# Substitutions in an antibody Fv directed at aq_142

The target is the uncharacterized protein aq_142 from Aquifex aeolicus: MRNKVLIVLAVIAGALILKSCGEPYSGAKETVGEFMEEIAEGEGRDAIKYLYPAYRDELAKNFKLPVQFTEMKPSEVLACVLSTMGRNIDEVEIKKAIAVNPNTANVVVKVEDKEGIEKFFSFTVVKEGDKWYIAKIEKYIPQVGR

The starting antibody Fv: VH: QVQLQESGPGLVKPSETLSLTCTVSGFSIFRGSWHWVRQAPGKGLEWLGVINRKGRTIYNTPFTSRLTISVDTSKNQFSLKLSSVTAADTAVYYCARQEGNRFGHWGQGTLVTVSS VL: EIVLTQSPDFQSVTPKEKVTITCRASQSVSSDLHWYQQKPDQSPKLLIKHAKRLESGIPSRFSGSGSGTDFTLTINSLEAEDAATYYCQQLYKYPATFGQGTKLEIK

The two are predicted to dock like this:
Amino acid sequence: MRNKVLIVLAVIAGALILKSCGEPYSGAKETVGEFMEEIAEGEGRDAIKYLYPAYRDELAKNFKLPVQFTEMKPSEVLACVLSTMGRNIDEVEIKKAIAVNPNTANVVVKVEDKEGIEKFFSFTVVKEGDKWYIAKIEKYIPQVGR
Amino acid sequence: QVQLQESGPGLVKPSETLSLTCTVSGFSIFRGSWHWVRQAPGKGLEWLGVINRKGRTIYNTPFTSRLTISVDTSKNQFSLKLSSVTAADTAVYYCARQEGNRFGHWGQGTLVTVSS
Amino acid sequence: EIVLTQSPDFQSVTPKEKVTITCRASQSVSSDLHWYQQKPDQSPKLLIKHAKRLESGIPSRFSGSGSGTDFTLTINSLEAEDAATYYCQQLYKYPATFGQGTKLEIK
Repeated sequence: MRNKVLIVLAVIAGALILKSCGEPYSGAKETVGEFMEEIAEGEGRDAIKYLYPAYRDELAKNFKLPVQFTEMKPSEVLACVLSTMGRNIDEVEIKKAIAVNPNTANVVVKVEDKEGIEKFFSFTVVKEGDKWYIAKIEKYIPQVGR
Repeated sequence: QVQLQESGPGLVKPSETLSLTCTVSGFSIFRGSWHWVRQAPGKGLEWLGVINRKGRTIYNTPFTSRLTISVDTSKNQFSLKLSSVTAADTAVYYCARQEGNRFGHWGQGTLVTVSS
Repeated sequence: EIVLTQSPDFQSVTPKEKVTITCRASQSVSSDLHWYQQKPDQSPKLLIKHAKRLESGIPSRFSGSGSGTDFTLTINSLEAEDAATYYCQQLYKYPATFGQGTKLEIK
């Protein structure tokens, strides 16, 4: 399992670049932007609401604390982890949204930490009803000429 | 590109309410945190307050009783109201967008003079 | 409230000279200290973020250093266009605060 990729997500405190209205997949970009802002602001409990329910449950189960702290609900552990990761985020930039189908997009995000280290991630975002949810987060490695 | 522009009356009478609006383009105001900063003539920069994306406000202590910052998402604007003004409130007023723990985008500033 | 104290308040300098401006915080702000340039009748312009990271488009003659409570802005070879007032700023804790400013003039 690659849940360490999510845990080491460097999250930026600060402005998110999103355009709403009239752009393709603006809802998917907005969902990723809101997720990253909540993390950067230390609001992990609000951030997990943007995760697709099955994915949220899967991630929550993959985080373990020392046995003496096992009274926390898995969702509370995940929220705490995300809030902690957010302390070092400086900037998040939505680079592009890649259409998969009308209800699914891959949103590529650049995350810069306070030391200036940049990392890229691809968010798989699915539309269910009128809302978009994050179904997967994975490391993205830009190719030459991307 | 994100651009911010202040607007409002340049002259306000003492004891009245100073009211300014910042119009944001190139970015949704529902995102981010939005600040007001002022600068009295010949003086330094003074932070007034912020409204964040959740509508929560934090005001600098001297202004907590007089300052209201609000947002109008339908117009992509946020506003400042400062009540019971005196000559000490004469300043250039700037709106700014927070980026990390700093201000990366500023409006051009608008001079507000408090005078009879 | 975190007070930022700049030094000097004013400096008249010869072109091509090295200029150093300091900012001292009343309590630690880690590396969350930022520097702005403000020319007459203009809004502030971000120069340096996180103590030492140069903002895009800013000339390399500008540099910053420090962490904790003591920070320095350096202009290695002063240009005429660098005549301005310089401010340090923190938002490590609310309320946001600025230094009182350092005015640079060209001799």

The site combines a helical face, carrying Glu30, Glu34, Glu37, Glu38 and Glu41, with strands and loops carrying Asp90, Glu91, Glu112, Lys114, Glu115 and Glu118. Antibody residues are marked HC (heavy chain) or LC (light chain), and unmarked residues belong to the target. Numbering is sequential along each chain.

None of these antibodies has been made or assayed; all structures and outcomes are computed. Each variant is built on the current lead, initially the starting Fv, and compared with it.

## 1. HC Arg31Leu, HC Gly100Arg and LC Arg53Val

With these substitutions in place, the Fv is predicted to bind about as well as before, so the start remains the current lead. HC Arg100, in CDR-H3, forms salt bridges with Glu37 and Glu41 that glycine cannot offer. Meanwhile, HC Leu31 gives up a bridge to Glu34 and rests on Ile12, and LC Val53 trades bridges to Asp90 and Glu112 for contact with Glu115. The pose shifts, and gains and losses plausibly cancel.

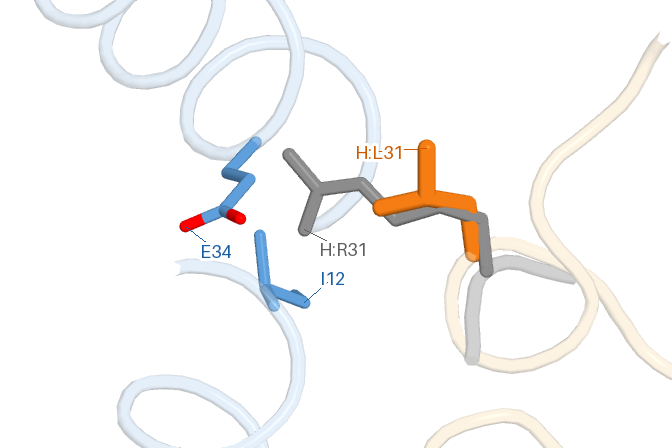
HC Arg31Leu near Ile12 and Glu34, with the old binder laid onto the new pose, the old side chain gray, the new one orange and target residues blue. Throughout, dashed lines are the polar contacts of just the one model drawn; the text goes by what most predictions agree on, which may be fewer bonds.

## 2. HC Arg31Lys and HC Gly104Thr

The way I see it, this pair is a non-event for predicted binding, and it is not kept. In CDR-H1, HC Arg31 lies along the helix and pairs with Glu34, whereas lysine pairs with Glu30. HC 104 makes no lasting contact either way. Exchanging one glutamate partner for another may explain the tie.

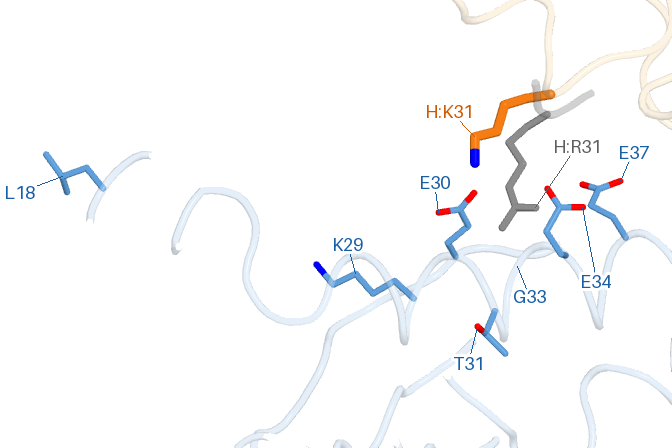
HC Arg31Lys beside Glu30, Gly33, Glu34 and Glu37.

## 3. HC Arg31Asn, HC Arg53Tyr, LC His50Asp and LC Arg53Glu

Against the current lead, this variant loses heavily on predicted affinity. It has no reliable pose, so only the old contacts can guide us. The replaced HC arginines pair with Glu34, Glu37 and Glu38, while LC His50 and LC Arg53 both engage Asp90. Removing positive charge and adding carboxylates probably sets up repulsion, though no single substitution can be blamed.

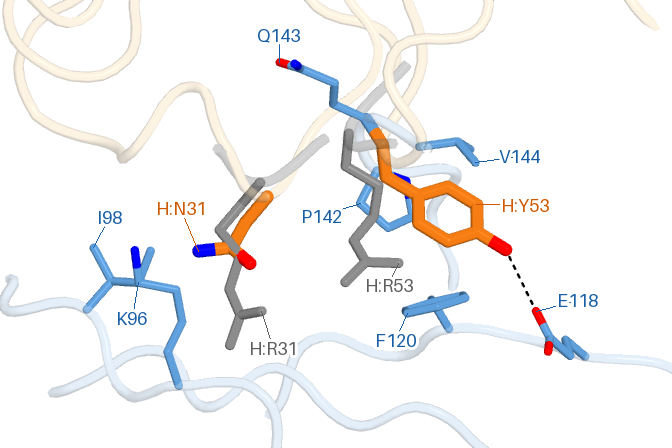
HC Arg53Tyr and HC Arg31Asn with Lys96, Glu118 and Phe120, the old binder laid onto the new pose.

## 4. HC Phe30Arg, HC Gly100Arg, LC Ser31Thr and LC Arg53Val

If these go in, the predicted verdict is improvement, and the variant becomes the current lead. HC Arg100 bridges Glu37 and Glu41 and hydrogen bonds to the backbone of Ile89 and Asp90. LC Val53 settles against Glu115, and the shifted pose pairs LC Lys49 with Glu112 while bringing LC Glu55 close to the like-charged Glu91. HC 30 only grazes the helix before and after, and LC 31 has no stable partner.

Variant 1 shares HC Arg100 and LC Val53 yet only ties. The difference may come from keeping HC Arg31 and adding another positive charge beside it.

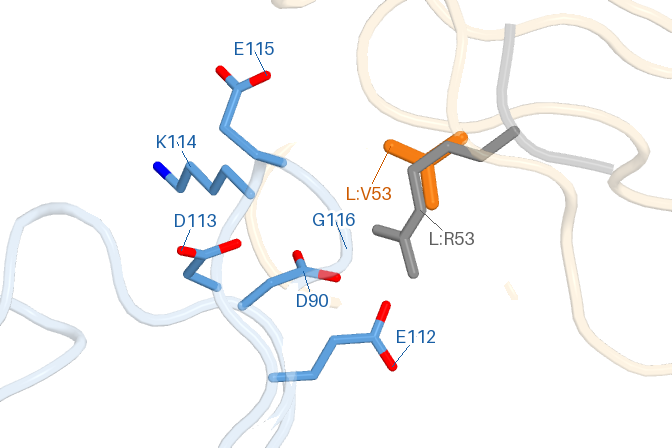
LC Arg53Val among Asp90, Glu112, Lys114 and Glu115.

## 5. HC Arg31Lys, HC Arg102Lys and HC Gly104Thr

These substitutions render the Fv a slightly stronger binder in the model, and all carry forward. The local contacts do not explain why: HC 31 loses its bridge to Glu30, HC 102 keeps Asp90 but loses Glu91, and HC Thr104 has no steady partner. Compensation may come from elsewhere, since HC Lys54 regains Glu38 and HC Arg100 now touches Ala40.

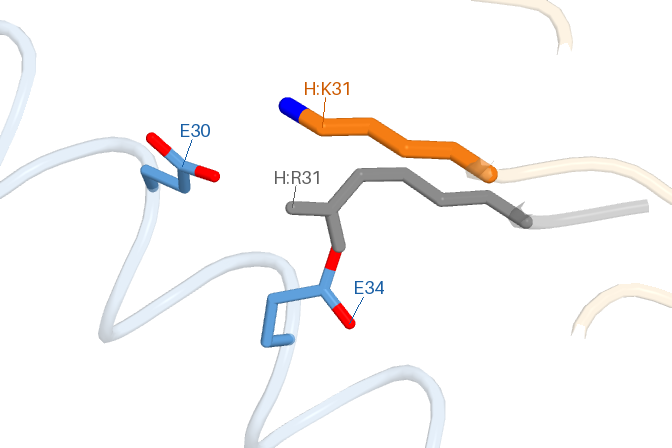
HC Arg31Lys near Glu30 and Glu34.

## 6. HC Arg53Lys, LC His50Asp and LC Val53Gln

With this set in place, the Fv is expected to bind far worse, and the current lead stands. The model cannot place the variant with confidence. In the lead, HC Arg53 bridges Glu34 and Glu38, LC Val53 touches Glu115, and LC His50 hydrogen bonds to Asp90. I suspect the aspartate facing Asp90, also present in variant 3, but it is never tried alone.

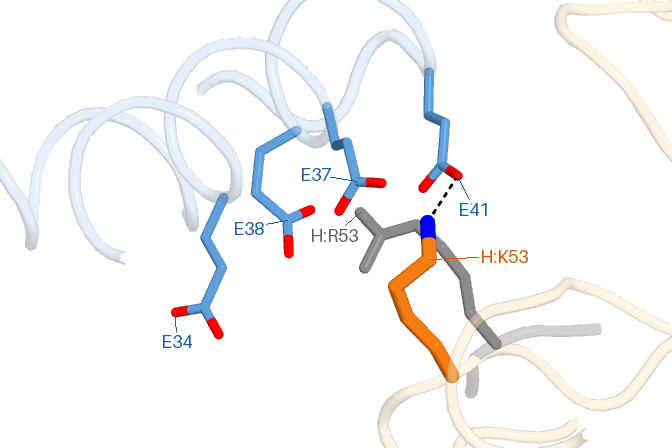
HC Arg53Lys with Glu34, Glu37, Glu38 and Glu41.

## 7. LC Lys49Thr

I read this substitution as a large loss for predicted binding, and it is dropped. LC Lys49 is a framework residue, yet it forms salt bridges with Asp90, Glu91 and Glu112. With threonine there, no dependable pose emerges. Since nothing else changes, the loss belongs to this position, probably because a short, neutral side chain can neither reach the clustered carboxylates nor offset their charge.

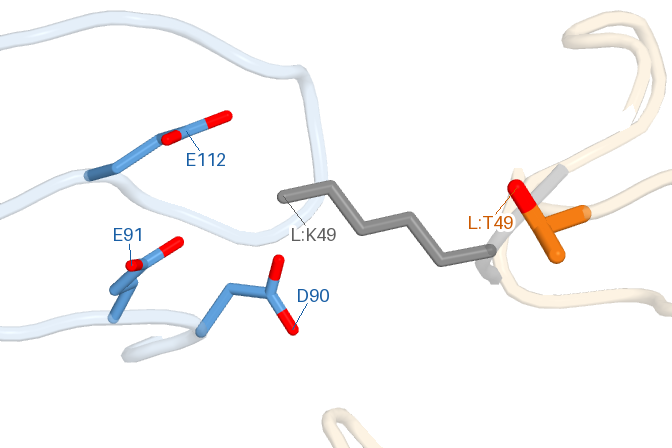
LC Lys49Thr with Asp90, Glu91 and Glu112.

## 8. LC Lys49Tyr and LC Val53His

Compared with the current lead, this variant loses badly on computed affinity. The lysine serving the acidic cluster and the valine against Glu115 are both gone, and the new pose is too uncertain to interpret. Tyrosine offers length without positive charge, so the result fits variant 7, although the histidine may contribute.

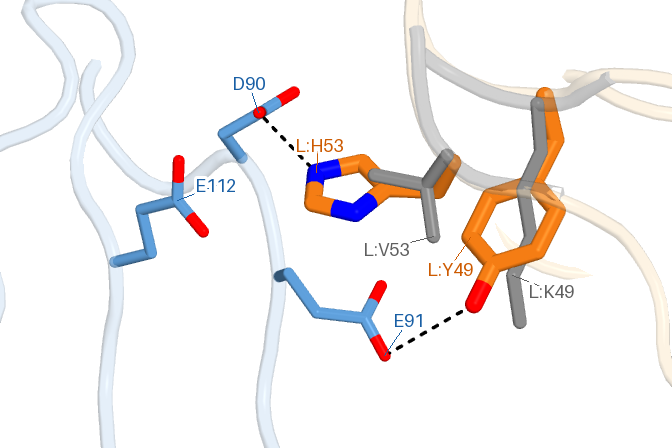
LC Val53His and LC Lys49Tyr near Asp90, Glu91 and Glu112, the old binder laid onto the new pose.

## 9. HC Gly32Tyr and LC Glu55Arg

Introduce this pair and the modelled verdict is improvement, making it the current lead. In CDR-L2, LC Glu55 sits near Glu91, and arginine turns that likely repulsion into a salt bridge. HC Tyr32 lies against Glu37, where glycine has no lasting contact.

The pose also moves, bringing HC Phe27 onto Gly33 and Ile94 while HC Lys54 lets go of Glu38 and Asp46. Charge reversal is an attractive explanation, but its share cannot be separated from the tyrosine's.

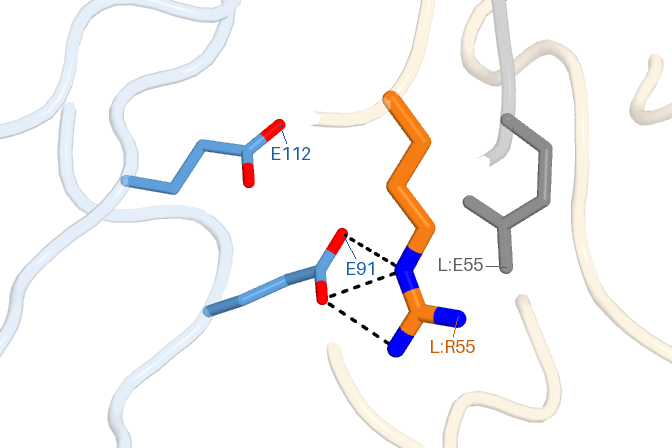
LC Glu55Arg beside Glu91 and Glu112.

## 10. HC Tyr32Arg and LC Val53Glu

These substitutions leave the Fv a far weaker predicted binder and are not kept. HC Arg32 turns the contact with Glu37 into a salt bridge. However, LC Glu53 abandons valine's packing against Lys114 and Glu115 and lands near Asp90 and Glu112. Repulsion there plausibly outweighs its new hydrogen bond to the Gly116 backbone. HC Phe27 also leaves Gly33 and Ile94 as the pose shifts.

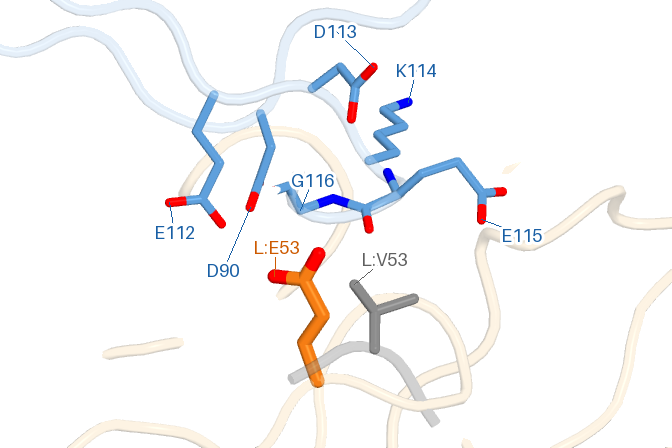
LC Val53Glu among Asp90, Glu112, Lys114, Glu115 and Gly116.

## 11. HC Lys31His and LC Ser56Lys

With these two in place, the Fv is predicted to bind far worse, so the current lead stays. HC His31 still lies on the helix but lacks lysine's bridge to Glu38. LC Ser56 hydrogen bonds to Glu118 and, through its backbone, to Glu112. Lysine there pairs with Glu118 but also approaches the target's Lys110. Even an acidic surface has basic residues, and this one may penalize the added charge.

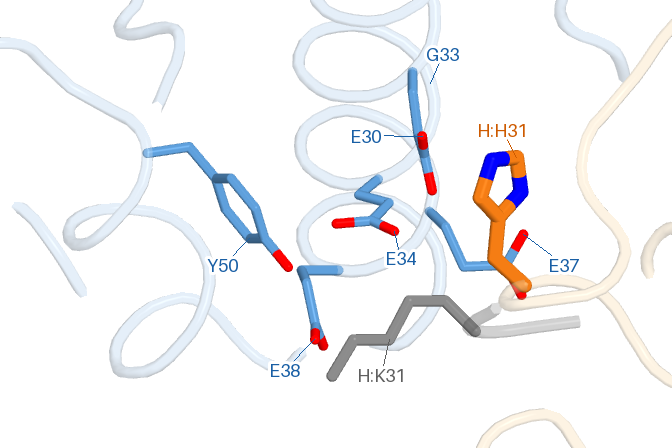
HC Lys31His with Gly33, Glu34, Glu37 and Glu38.

## 12. HC Arg30Lys and LC Lys49Gly

To my eye this is a large loss for modelled binding, and neither substitution stays. In the current lead, HC Arg30 pairs with Glu34, while LC Lys49 holds its acidic cluster and the Asp113 backbone. The variant has no trustworthy pose. The HC change preserves charge, so variant 7 makes the missing LC lysine the likelier cause.

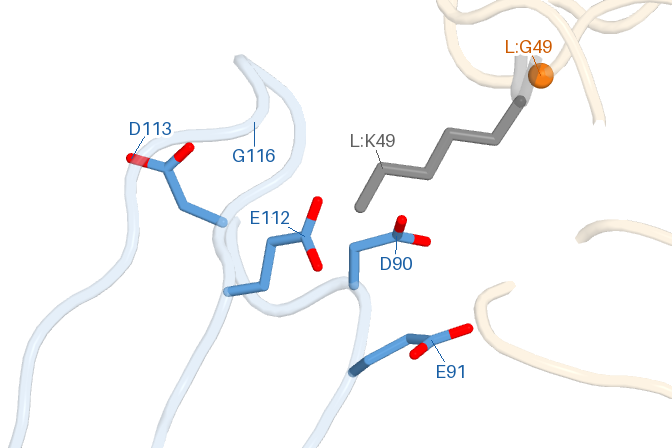
LC Lys49Gly with Asp90, Glu91, Glu112 and Asp113.

## 13. HC Tyr32His and HC Gln98Arg

Against the current lead, this variant loses on predicted affinity and is set aside. HC His32 keeps contact with Glu37, and HC Arg98 gains a bridge to Glu41 where glutamine has no steady partner. Those contacts alone do not explain a loss. The cost may lie nearby, as HC Phe27 leaves Gly33 and Ile94 and HC Ser28 switches its hydrogen bond from Glu34 to Glu30.

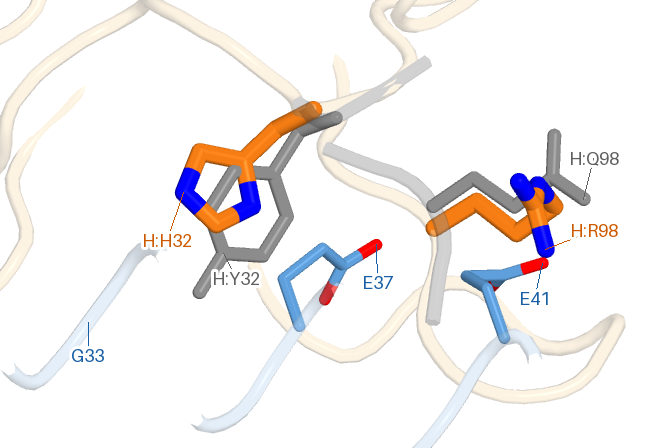
HC Tyr32His and HC Gln98Arg near Gly33, Glu37 and Glu41.

## 14. HC Lys31Tyr, HC Tyr32His and LC Arg55Met

If these are introduced, the computed verdict is severe impairment, and the current lead is unchanged. HC Tyr31 hydrogen bonds to Glu34 but gives up the Glu38 bridge, and LC Met55 loses Glu91. In the shifted pose, CDR-H1 meets the target's hydrophobic N-terminal stretch, with HC Tyr31 on Gly14 and HC His32 on Val11. That packing apparently cannot replace the lost charge pairs.

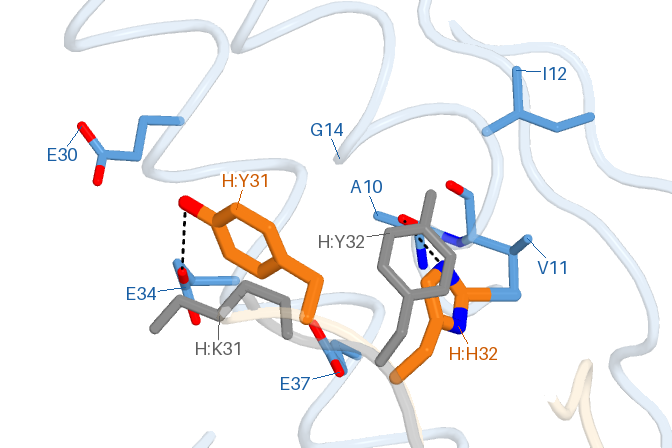
HC Lys31Tyr and HC Tyr32His near Val11, Gly14, Glu34 and Glu37, the old binder laid onto the new pose.

## 15. HC Tyr32Arg and LC Arg55Met

This pair renders the Fv a weaker binder in the prediction and is not carried forward. HC Arg32 adds a bridge to Glu37, but LC Met55 only brushes Glu91, the arginine's former partner. HC Phe27 again loses Gly33 and Ile94. It does so whenever HC Tyr32 is replaced, but also in variant 11, so the tyrosine is at most one of several supports for that arrangement.

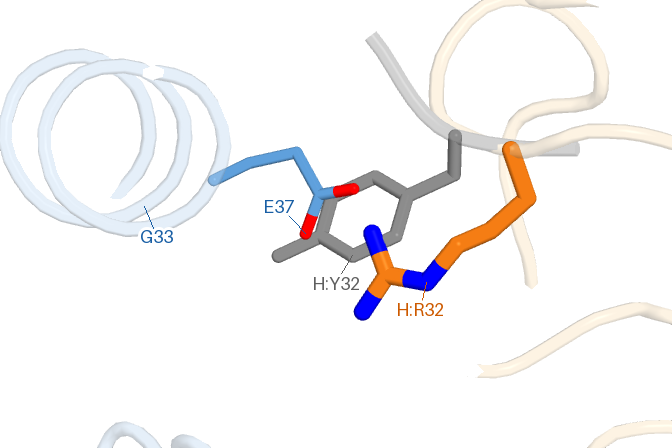
HC Tyr32Arg beside Gly33 and Glu37.

## 16. HC Asn52Thr

With this substitution in place, the Fv is predicted to bind slightly better, and it becomes the current lead. Neither asparagine nor threonine at this CDR-H2 position holds a contact with the target, so the interface offers no direct explanation. A small effect on loop shape is possible.

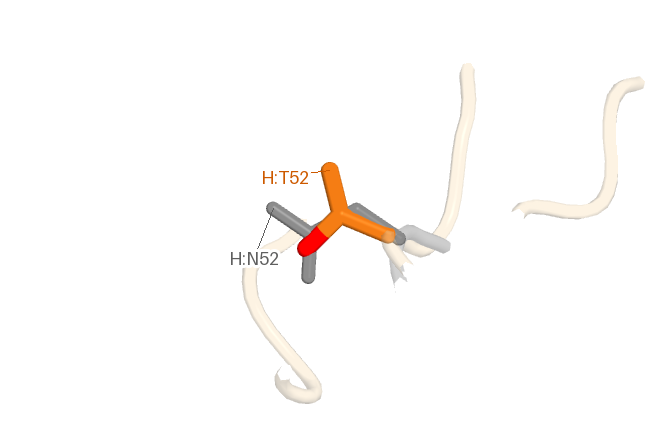
HC Asn52Thr, with no target residue close enough to be drawn.

## What the predictions favor against aq_142

The best design overall is variant 16, predicted to bind far better than the start: VH: QVQLQESGPGLVKPSETLSLTCTVSGFSIRKYSWHWVRQAPGKGLEWLGVITRKGRTIYNTPFTSRLTISVDTSKNQFSLKLSSVTAADTAVYYCARQERNKFTHWGQGTLVTVSS VL: EIVLTQSPDFQSVTPKEKVTITCRASQSVSTDLHWYQQKPDQSPKLLIKHAKVLRSGIPSRFSGSGSGTDFTLTINSLEAEDAATYYCQQLYKYPATFGQGTKLEIK

Its interface is modelled with confidence. The HC carries Phe30Arg, Arg31Lys, Gly32Tyr, Asn52Thr, Gly100Arg, Arg102Lys and Gly104Thr, and the LC carries Ser31Thr, Arg53Val and Glu55Arg.

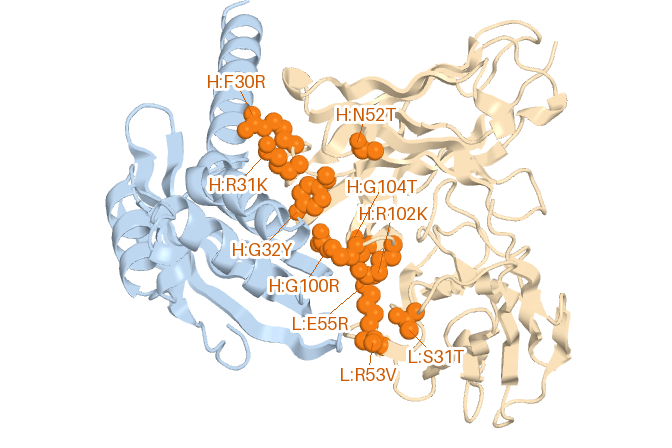
The whole final complex, with the target pale blue, the binder pale orange and side chains that differ from the start as orange spheres.

The predictions favor long, positive side chains placed against the target's carboxylates. The clearest case is LC Lys49, facing Asp90, Glu91 and Glu112, with LC Arg55 and HC Lys102 serving the same cluster. Along the helix, HC Arg30 meets Glu34, HC Lys31 and HC Arg53 meet Glu38, and HC Arg100 links Glu37 and Glu41 to the Asp90 backbone.

Between these charges, the favored design uses packing and hydrogen bonds: aromatic HC Phe27 on Gly33 and Ile94, HC Tyr32 on Glu37, LC His50 at Asp90, compact LC Val53 on Lys114 and Glu115, and small, polar LC Ser56 at Glu118. These preferences rest on contacts and combined substitutions, so they are less certain.

The predictions disfavor removing LC Lys49, as well as combinations that put acids at LC 50 or LC 53 or strip the positive charge from LC 55. Extra positive charge is no guarantee either: variants adding it at HC 32, HC 98 or LC 56 gain a salt bridge and still lose predicted affinity. Favor a new charge pair where the surrounding packing survives it.